# Side-chain replacements in a nanobody modelled against HmuY

The starting design is a 112-residue nanobody, a single antibody domain with three binding loops, CDR1, CDR2 and CDR3. Modelling cannot place it reliably on its target, the HmuY protein from an unclassified member of the Cryomorphaceae. All structures and binding effects described here are computed, and none has been measured.

Target sequence, possibly one domain of the protein: MRLTCSLGLLILFFASCEKSNNDEIIIDEAVIKFVELNASEYTVNTSDTSLAIGKYTRFSFSEGDTVSHDNWDVAFSGTTILVNGGSPFGDNQPGRSGNAAVYIATGIMSDIKTVDVSKFIQDNTNSPAIANDYGFSDKGWCSYSGAPNHIISPIPGKILVFRTHDGKHYAKMEILNFYDTPITSQYGGYYTFNYVYQSDNN

Starting nanobody: EVQLVESGGGLVQAGGSLRLSCVASGISVGFRLMAWYRQPPGNERDWVATIINRGTFYADSVKGRFTVSRDNAKNTLYLQMNSLEPEDTATYYCWDNRNNIWGQGTLVTVSS

Predicted starting complex, target first:
């Protein structure tokens, strides 16, 4: 079959080009950064907790700090974590002006050395990219102890892998704590995390 | 003064439904860790359900039958109880974790 041989050759050329362009994106350990940030939903300059609803603490991996501009990568409010990509899924969320995305890997931070771009999820109207289900699925970051302690904790081995808002850079994050030290609020929202930011495409 | 007042208890046949309310005063129910507990006659208080931020959690014995929710505009915590069983007979209490404040309770009796 002469046409099948010609088509097979074109397919091989196509497949070879695509495979050579699918270089692994490396997010190996270079510089680990440590962050503490306040994303509590309760009492922002008032005793009325209803005024805290919709207050999201925005963070930029490249700037290494919280930001007030629209070029944020990840945002926090209570146990809710947003990416700057896709669509809002809740009331009073910031609009998504970027191309950020996330997935959760399982393992040790130093062992997560590459990015699997096929796993990236963005926020959408009916489903957050990071589940807020307190350990009922494998797509969330935290669990709740139940009574009597009523503690929210990061799930060991959950590593958040991000694409940044510009669609061109990557980070990995391990959330270490959800409370301030010493604990002043049982409701948490005081994030402690490590992250690695990879600014060069591999 | 911080107060929690439960209501909505009563007598119901097995398989029936009830909705309990807990009206708060002196605090806002929004975003607080609040819970429902129950005390069966002659027994200790047992945890039933918790609401914290937007998450809800249930004891295994009530999961799938009970739903906790809150209405911030009415400053009220709810417990919707479906498919009630005689083992659900208890005095039900709402609880505010931060202040360790309990309501006075509302009695639920489930007849077979």

Residues are numbered sequentially along each chain, without an antibody numbering scheme. Every replacement is in the nanobody. Each mutant is built on and compared with the reference, the best design so far, which at first is the starting design.

1. What does F57M+D96Y+R98N do, with one replacement in CDR2 and two in CDR3? Computed binding goes down. The mutant trades an aromatic ring for a flexible chain and removes two opposite charges. Neither design settles into a dependable position, so no contacts explain the loss, and no single replacement can be blamed. The starting design stays as the reference.

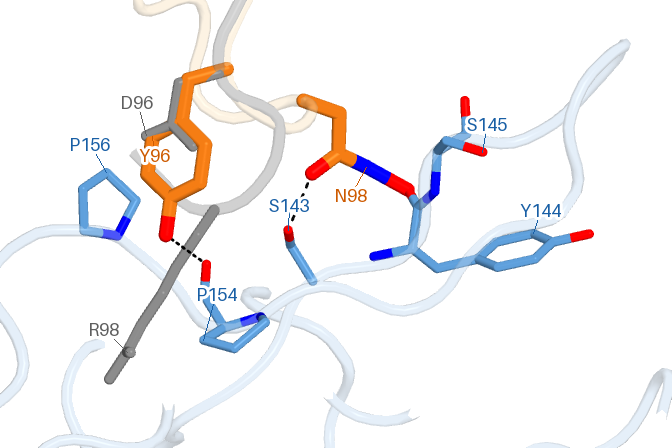
R98N and D96Y near target S143, Y144 and S145, with the two designs superimposed, old side chains in gray, new ones in orange and target residues in blue. In every panel, a dashed line is a polar contact in that particular model; some don't hold up in repeat predictions, and the text doesn't count them.

2. How does T50K, in CDR2, fare? Predicted affinity is lower. A short hydroxyl-bearing side chain becomes a long, positive one, but placement is uncertain both before and after, leaving the cause open. T50 is kept.

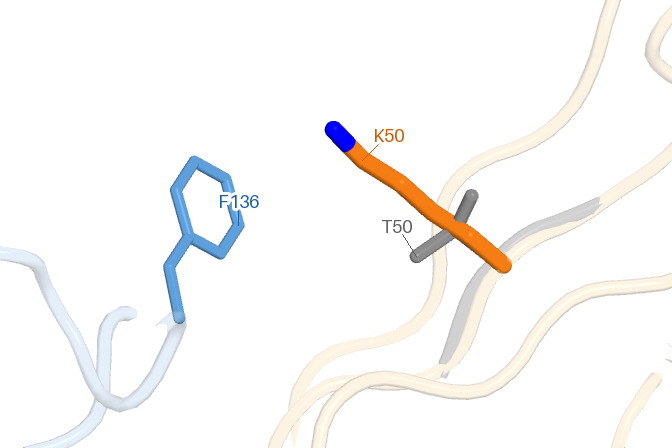
T50K near target F136, with the two designs superimposed.

3. What follows from R98P alone, in CDR3? It is expected to enhance affinity. The nanobody now takes up a credible position, with P98 resting against target Y42 and Y187. Proline offers a nonpolar ring that suits tyrosine faces, and it also restricts the backbone, so either property could help. This mutant becomes the reference.

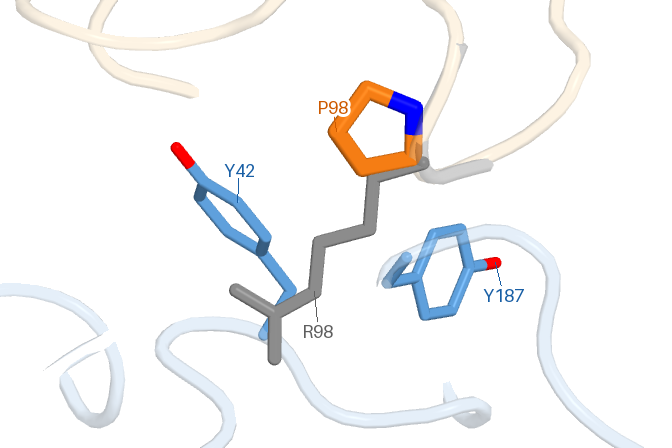
R98P with target Y42 and Y187, the two designs superimposed.

4. What if the same position takes leucine, as P98L? The replacement is predicted to be tolerated, with no clear gain or loss. L98 lies against the same two target tyrosines, Y42 and Y187. Since leucine lacks proline's backbone constraint, nonpolar contact seems to matter more here than rigidity. The reference keeps P98.

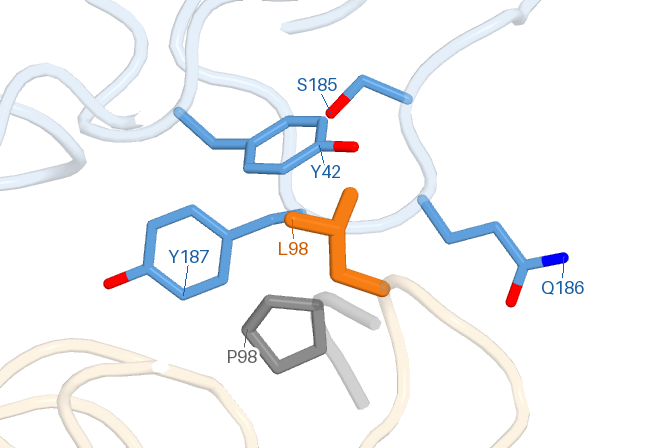
P98L with target Y42, Q186 and Y187.

5. How does the neighboring CDR3 position respond to N97F? Computed binding goes down sharply. N97 only grazes target H150, Q186 and Y187, yet with phenylalanine the nanobody can no longer be placed reliably. A bulky, wholly nonpolar ring may be a poor fit beside these partly polar residues. N97 stays.

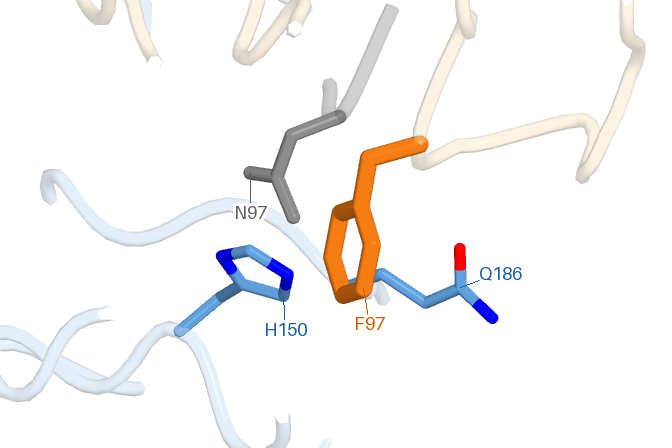
N97F with target H150 and Q186.

6. What is the effect of F57D in CDR2? It is predicted to be severely damaging. F57 sits against target Y134 and Y144, whereas the aspartate mutant has no well-defined binding position. The likely cost is losing nonpolar cover for those rings and putting a charge in its place. The reference is unchanged.

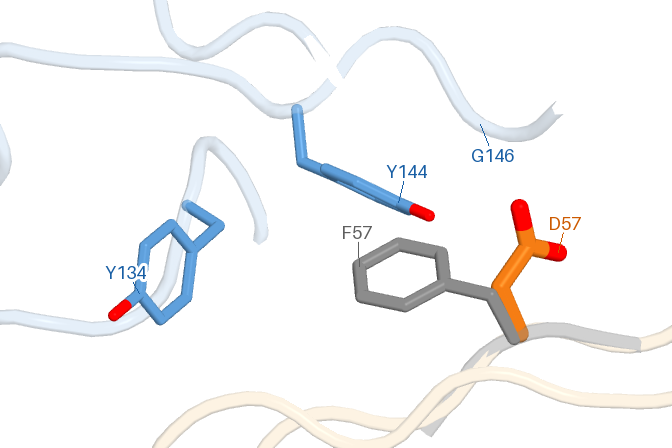
F57D with target Y134 and Y144, the two designs superimposed.

7. Where does N53S, also in CDR2, leave the design? Predicted affinity is essentially unchanged. The nanobody's N53 brushes target N132 and Y134, and serine adds equally faint contacts with target T79 and T80. Both side chains are small and polar, and neither makes a steady hydrogen bond, which may be why they are interchangeable. N53 remains for now.

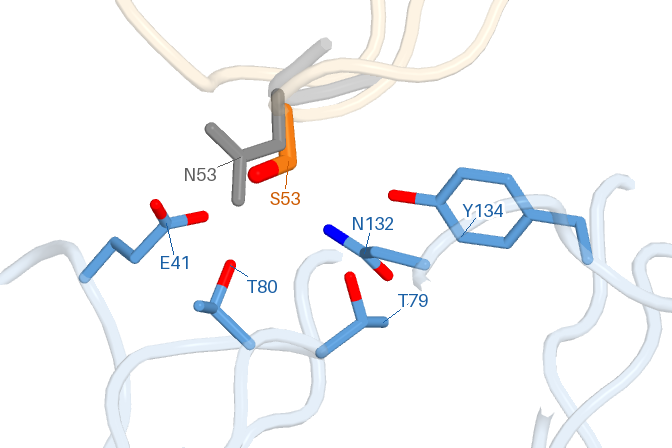
N53S with target T79, T80, N132 and Y134, the two designs superimposed.

8. What happens with N97M in CDR3? This is predicted to diminish binding. The light contacts of N97 with target H150, Q186 and Y187 give way to an uncertain placement. Methionine costs less than phenylalanine did, perhaps because it can flex, but both results suggest that a purely nonpolar side chain is unsuitable here. The mutant is set aside.

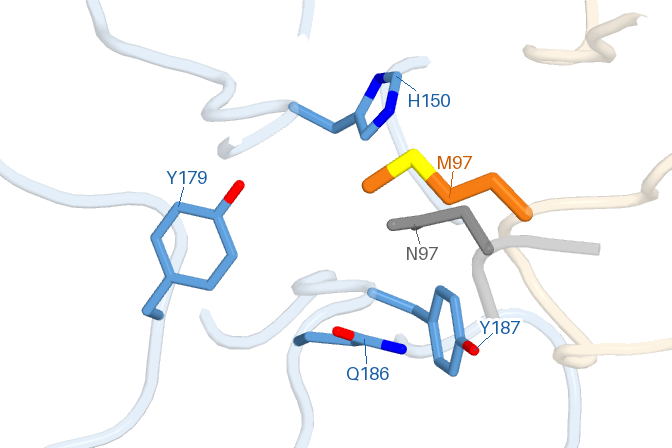
N97M with target H150, Q186 and Y187.

9. And P98G, in the same loop? It is expected to reduce affinity. Glycine has no side chain to lay against target Y42 and Y187, and the modelled position becomes unreliable. Added loop flexibility may contribute, although the leucine result points more toward the missing nonpolar surface. P98 is retained.

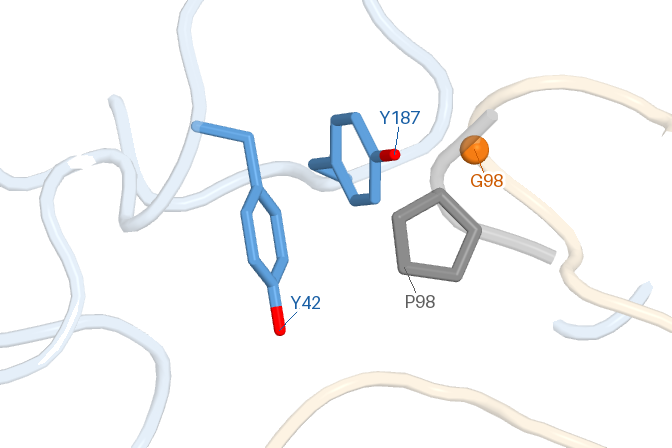
P98G with target Y42 and Y187.

10. What comes of S28Q+L33G+I52V, spanning CDR1 and CDR2? Predicted affinity is much lower. In the reference, S28 skims target I53, L33 lies against target Y144 and H150, and I52 meets target Y134 and Y144. The mutant has no dependable placement. Trimming two nonpolar side chains around target Y144 is a plausible cause, but the three effects cannot be separated. None is carried forward.

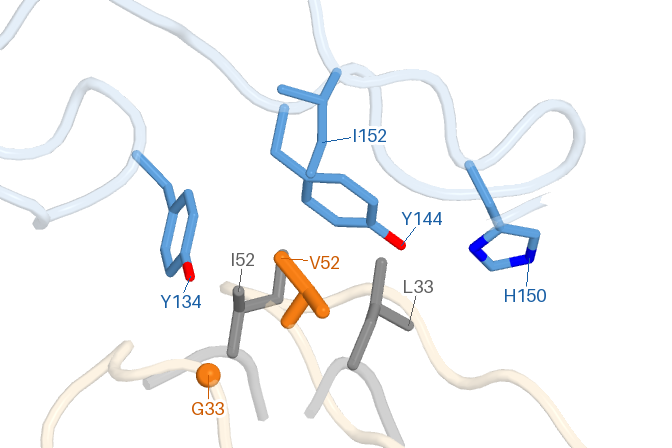
I52V and L33G with target Y134, Y144, H150 and I152.

11. How does I52W, in CDR2, compare with the reference? Computed binding goes down steeply. Isoleucine fits against target Y134 and Y144, while with tryptophan the model finds no convincing arrangement. Both are hydrophobic, so size and shape are the likelier problem: the double ring may not fit the available space. I52 stays.

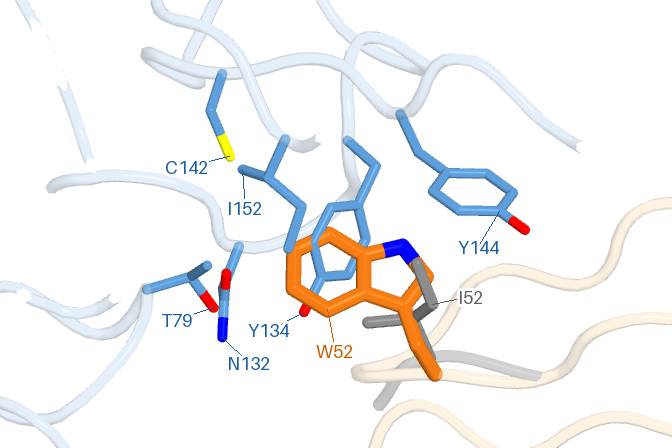
I52W with target Y134, Y144 and I152, the two designs superimposed.

12. What does F57I do in CDR2? It is expected to reduce affinity greatly. The contact of F57 with target Y134 and Y144 is lost along with any reliable placement. Isoleucine is nonpolar too, so hydrophobicity alone is apparently not enough in this design. Shape may matter, though the contacts do not show how. The reference keeps F57.

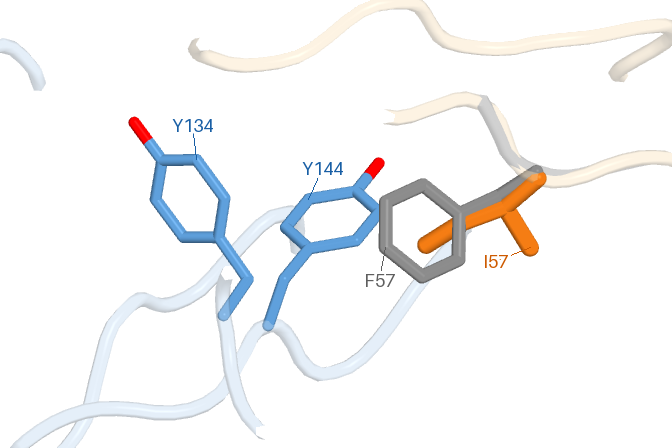
F57I with target Y134 and Y144, the two designs superimposed.

13. What about T50Q in CDR2? The replacement is predicted to be highly damaging. T50 both hydrogen-bonds to target Y144 and nestles against it, and with glutamine the binding position is in doubt. Glutamine can form hydrogen bonds, but it holds its polar group farther out. Together with the earlier lysine result, this suggests that the position needs a short side chain. T50 is kept.

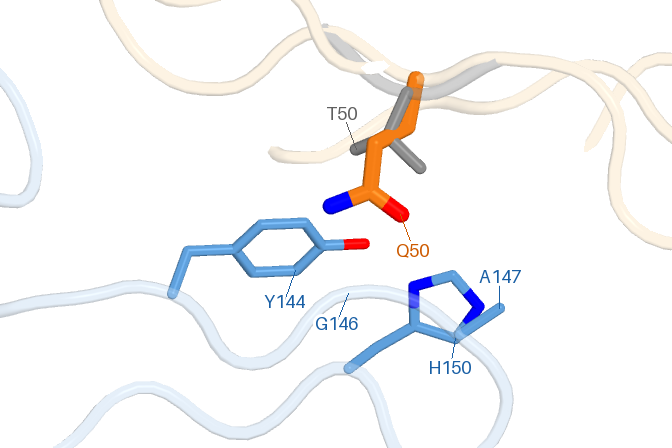
T50Q with target Y144, A147 and H150, the two designs superimposed.

14. How does N53D, in CDR2, turn out? It is predicted to boost binding. Where asparagine only brushed target N132 and Y134, aspartate forms hydrogen bonds to target T80 and N132. The two side chains are nearly the same size, but a carboxylate is a stronger acceptor for hydroxyl and amide donors. That could explain why aspartate gains where serine made no difference. This mutant becomes the reference.

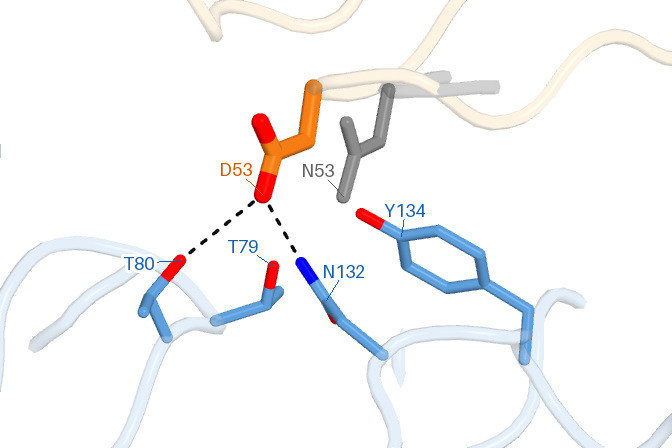
N53D with target T79, T80, N132 and Y134.

15. What results from S28T+F57V+N100E, one replacement in each loop? Computed binding goes up, and the nanobody shifts on the target. T28 rests against target A52, where S28 had come to lie against target I53. V57 keeps the contacts with target Y134 and Y144 but loses the one with target F136. E100 lightly meets target Q186, whereas N100 had no lasting partner. Elsewhere, the nanobody's R32 gains contact with target Y187, and its D53 gains hydrogen bonds to the side chain and backbone of target T79. No single replacement can take the credit. Valine's presence is surprising after the isoleucine result, and the shifted position or the other replacements, D53 included, may accommodate it. All three pass into the new reference.

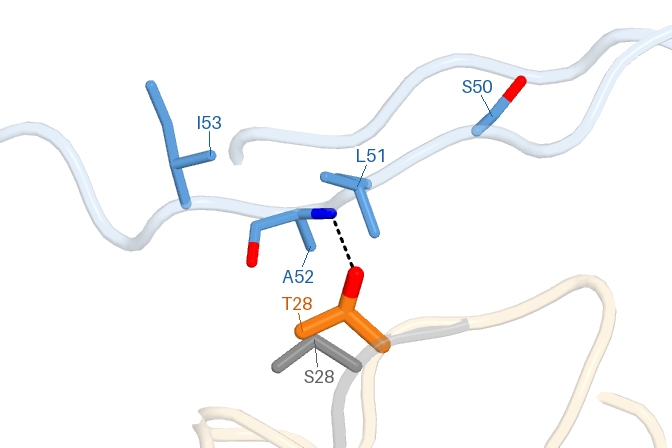
S28T with target S50, L51, A52 and I53.

16. What does N97H do in CDR3? Predicted affinity holds about level. N97 makes glancing contact with target H150 and Q186, while histidine lies more fully against H150, to no net benefit. Histidine's polarity may explain why it is tolerated when phenylalanine and methionine were not, although those were tried on an earlier reference. N97 stays.

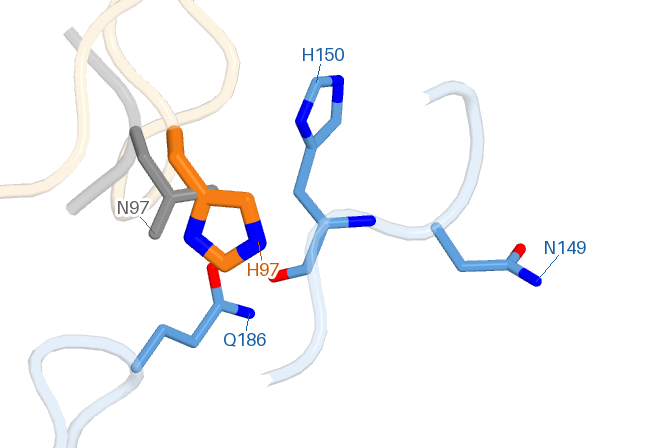
N97H with target H150 and Q186.

17. How does L33N, in CDR1, affect the design? It is predicted to diminish binding drastically. L33 sits against target Y144 and H150, and the asparagine mutant cannot be positioned with confidence. The two side chains are similar in size, so the loss probably comes from putting a polar amide where those rings favor a nonpolar partner. This also fits the earlier loss in the mutant containing L33G. L33 is retained.

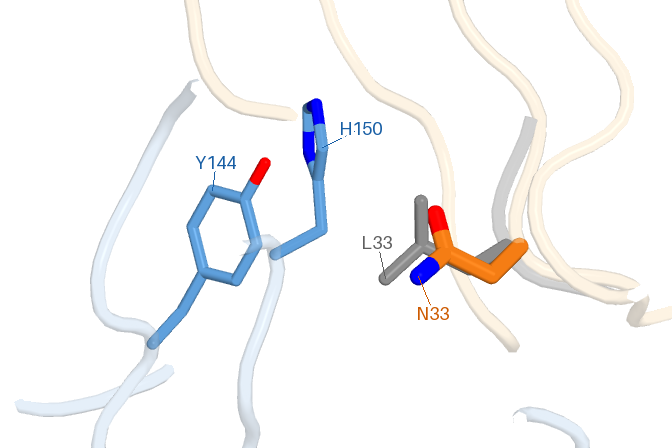
L33N with target Y144 and H150, the two designs superimposed.

The best design overall is mutant 15, which carries S28T+N53D+F57V+R98P+N100E relative to the start. Its predicted affinity is far higher than that of the starting design, although the modelled interface is only moderately certain.

Final nanobody: EVQLVESGGGLVQAGGSLRLSCVASGITVGFRLMAWYRQPPGNERDWVATIIDRGTVYADSVKGRFTVSRDNAKNTLYLQMNSLEPEDTATYYCWDNPNEIWGQGTLVTVSS

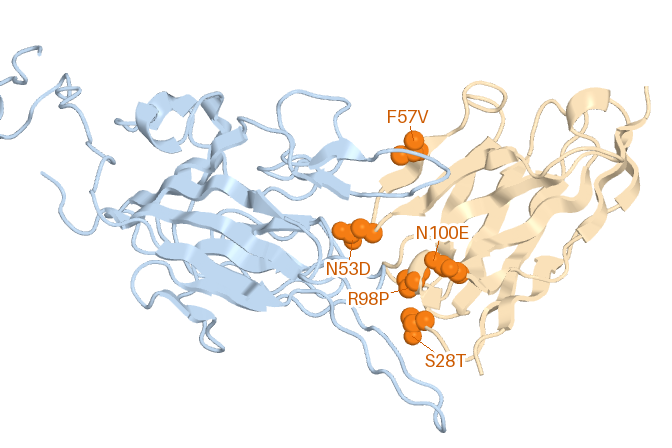
The whole final complex, with the target in pale blue, the nanobody in pale orange and side chains that differ from the start as orange spheres.

The predictions favor a binder that covers target Y134, Y144 and H150 with well-fitted, mostly nonpolar side chains. In the nanobody, these are leucine at 33, isoleucine at 52, whose backbone also hydrogen-bonds to target Y134, and a short threonine at 50 that hydrogen-bonds to target Y144. Position 57 works with phenylalanine, or with valine in the final combination. Beside this patch, the predictions favor aspartate at 53 to accept hydrogen bonds from target T79 and T80. A nonpolar proline or leucine at 98 suits target Y187, and a polar asparagine or histidine suits position 97.

Other modelled contacts were never tested by replacement. The nanobody's F31 lies against target I53 and G54, its R32 hydrogen-bonds to target Y187, and its R54 to target Y56 and T80. Its Y37 and W95 meet target H150, and its W47 meets target A147.

The predictions argue against asparagine at nanobody position 33, long side chains at 50, tryptophan at 52, purely nonpolar bulk at 97 and glycine at 98. They also disfavor aspartate and isoleucine at 57, at least before the binding position shifts. Throughout, they favor matching both the size and the polarity of each side chain to the target surface it faces.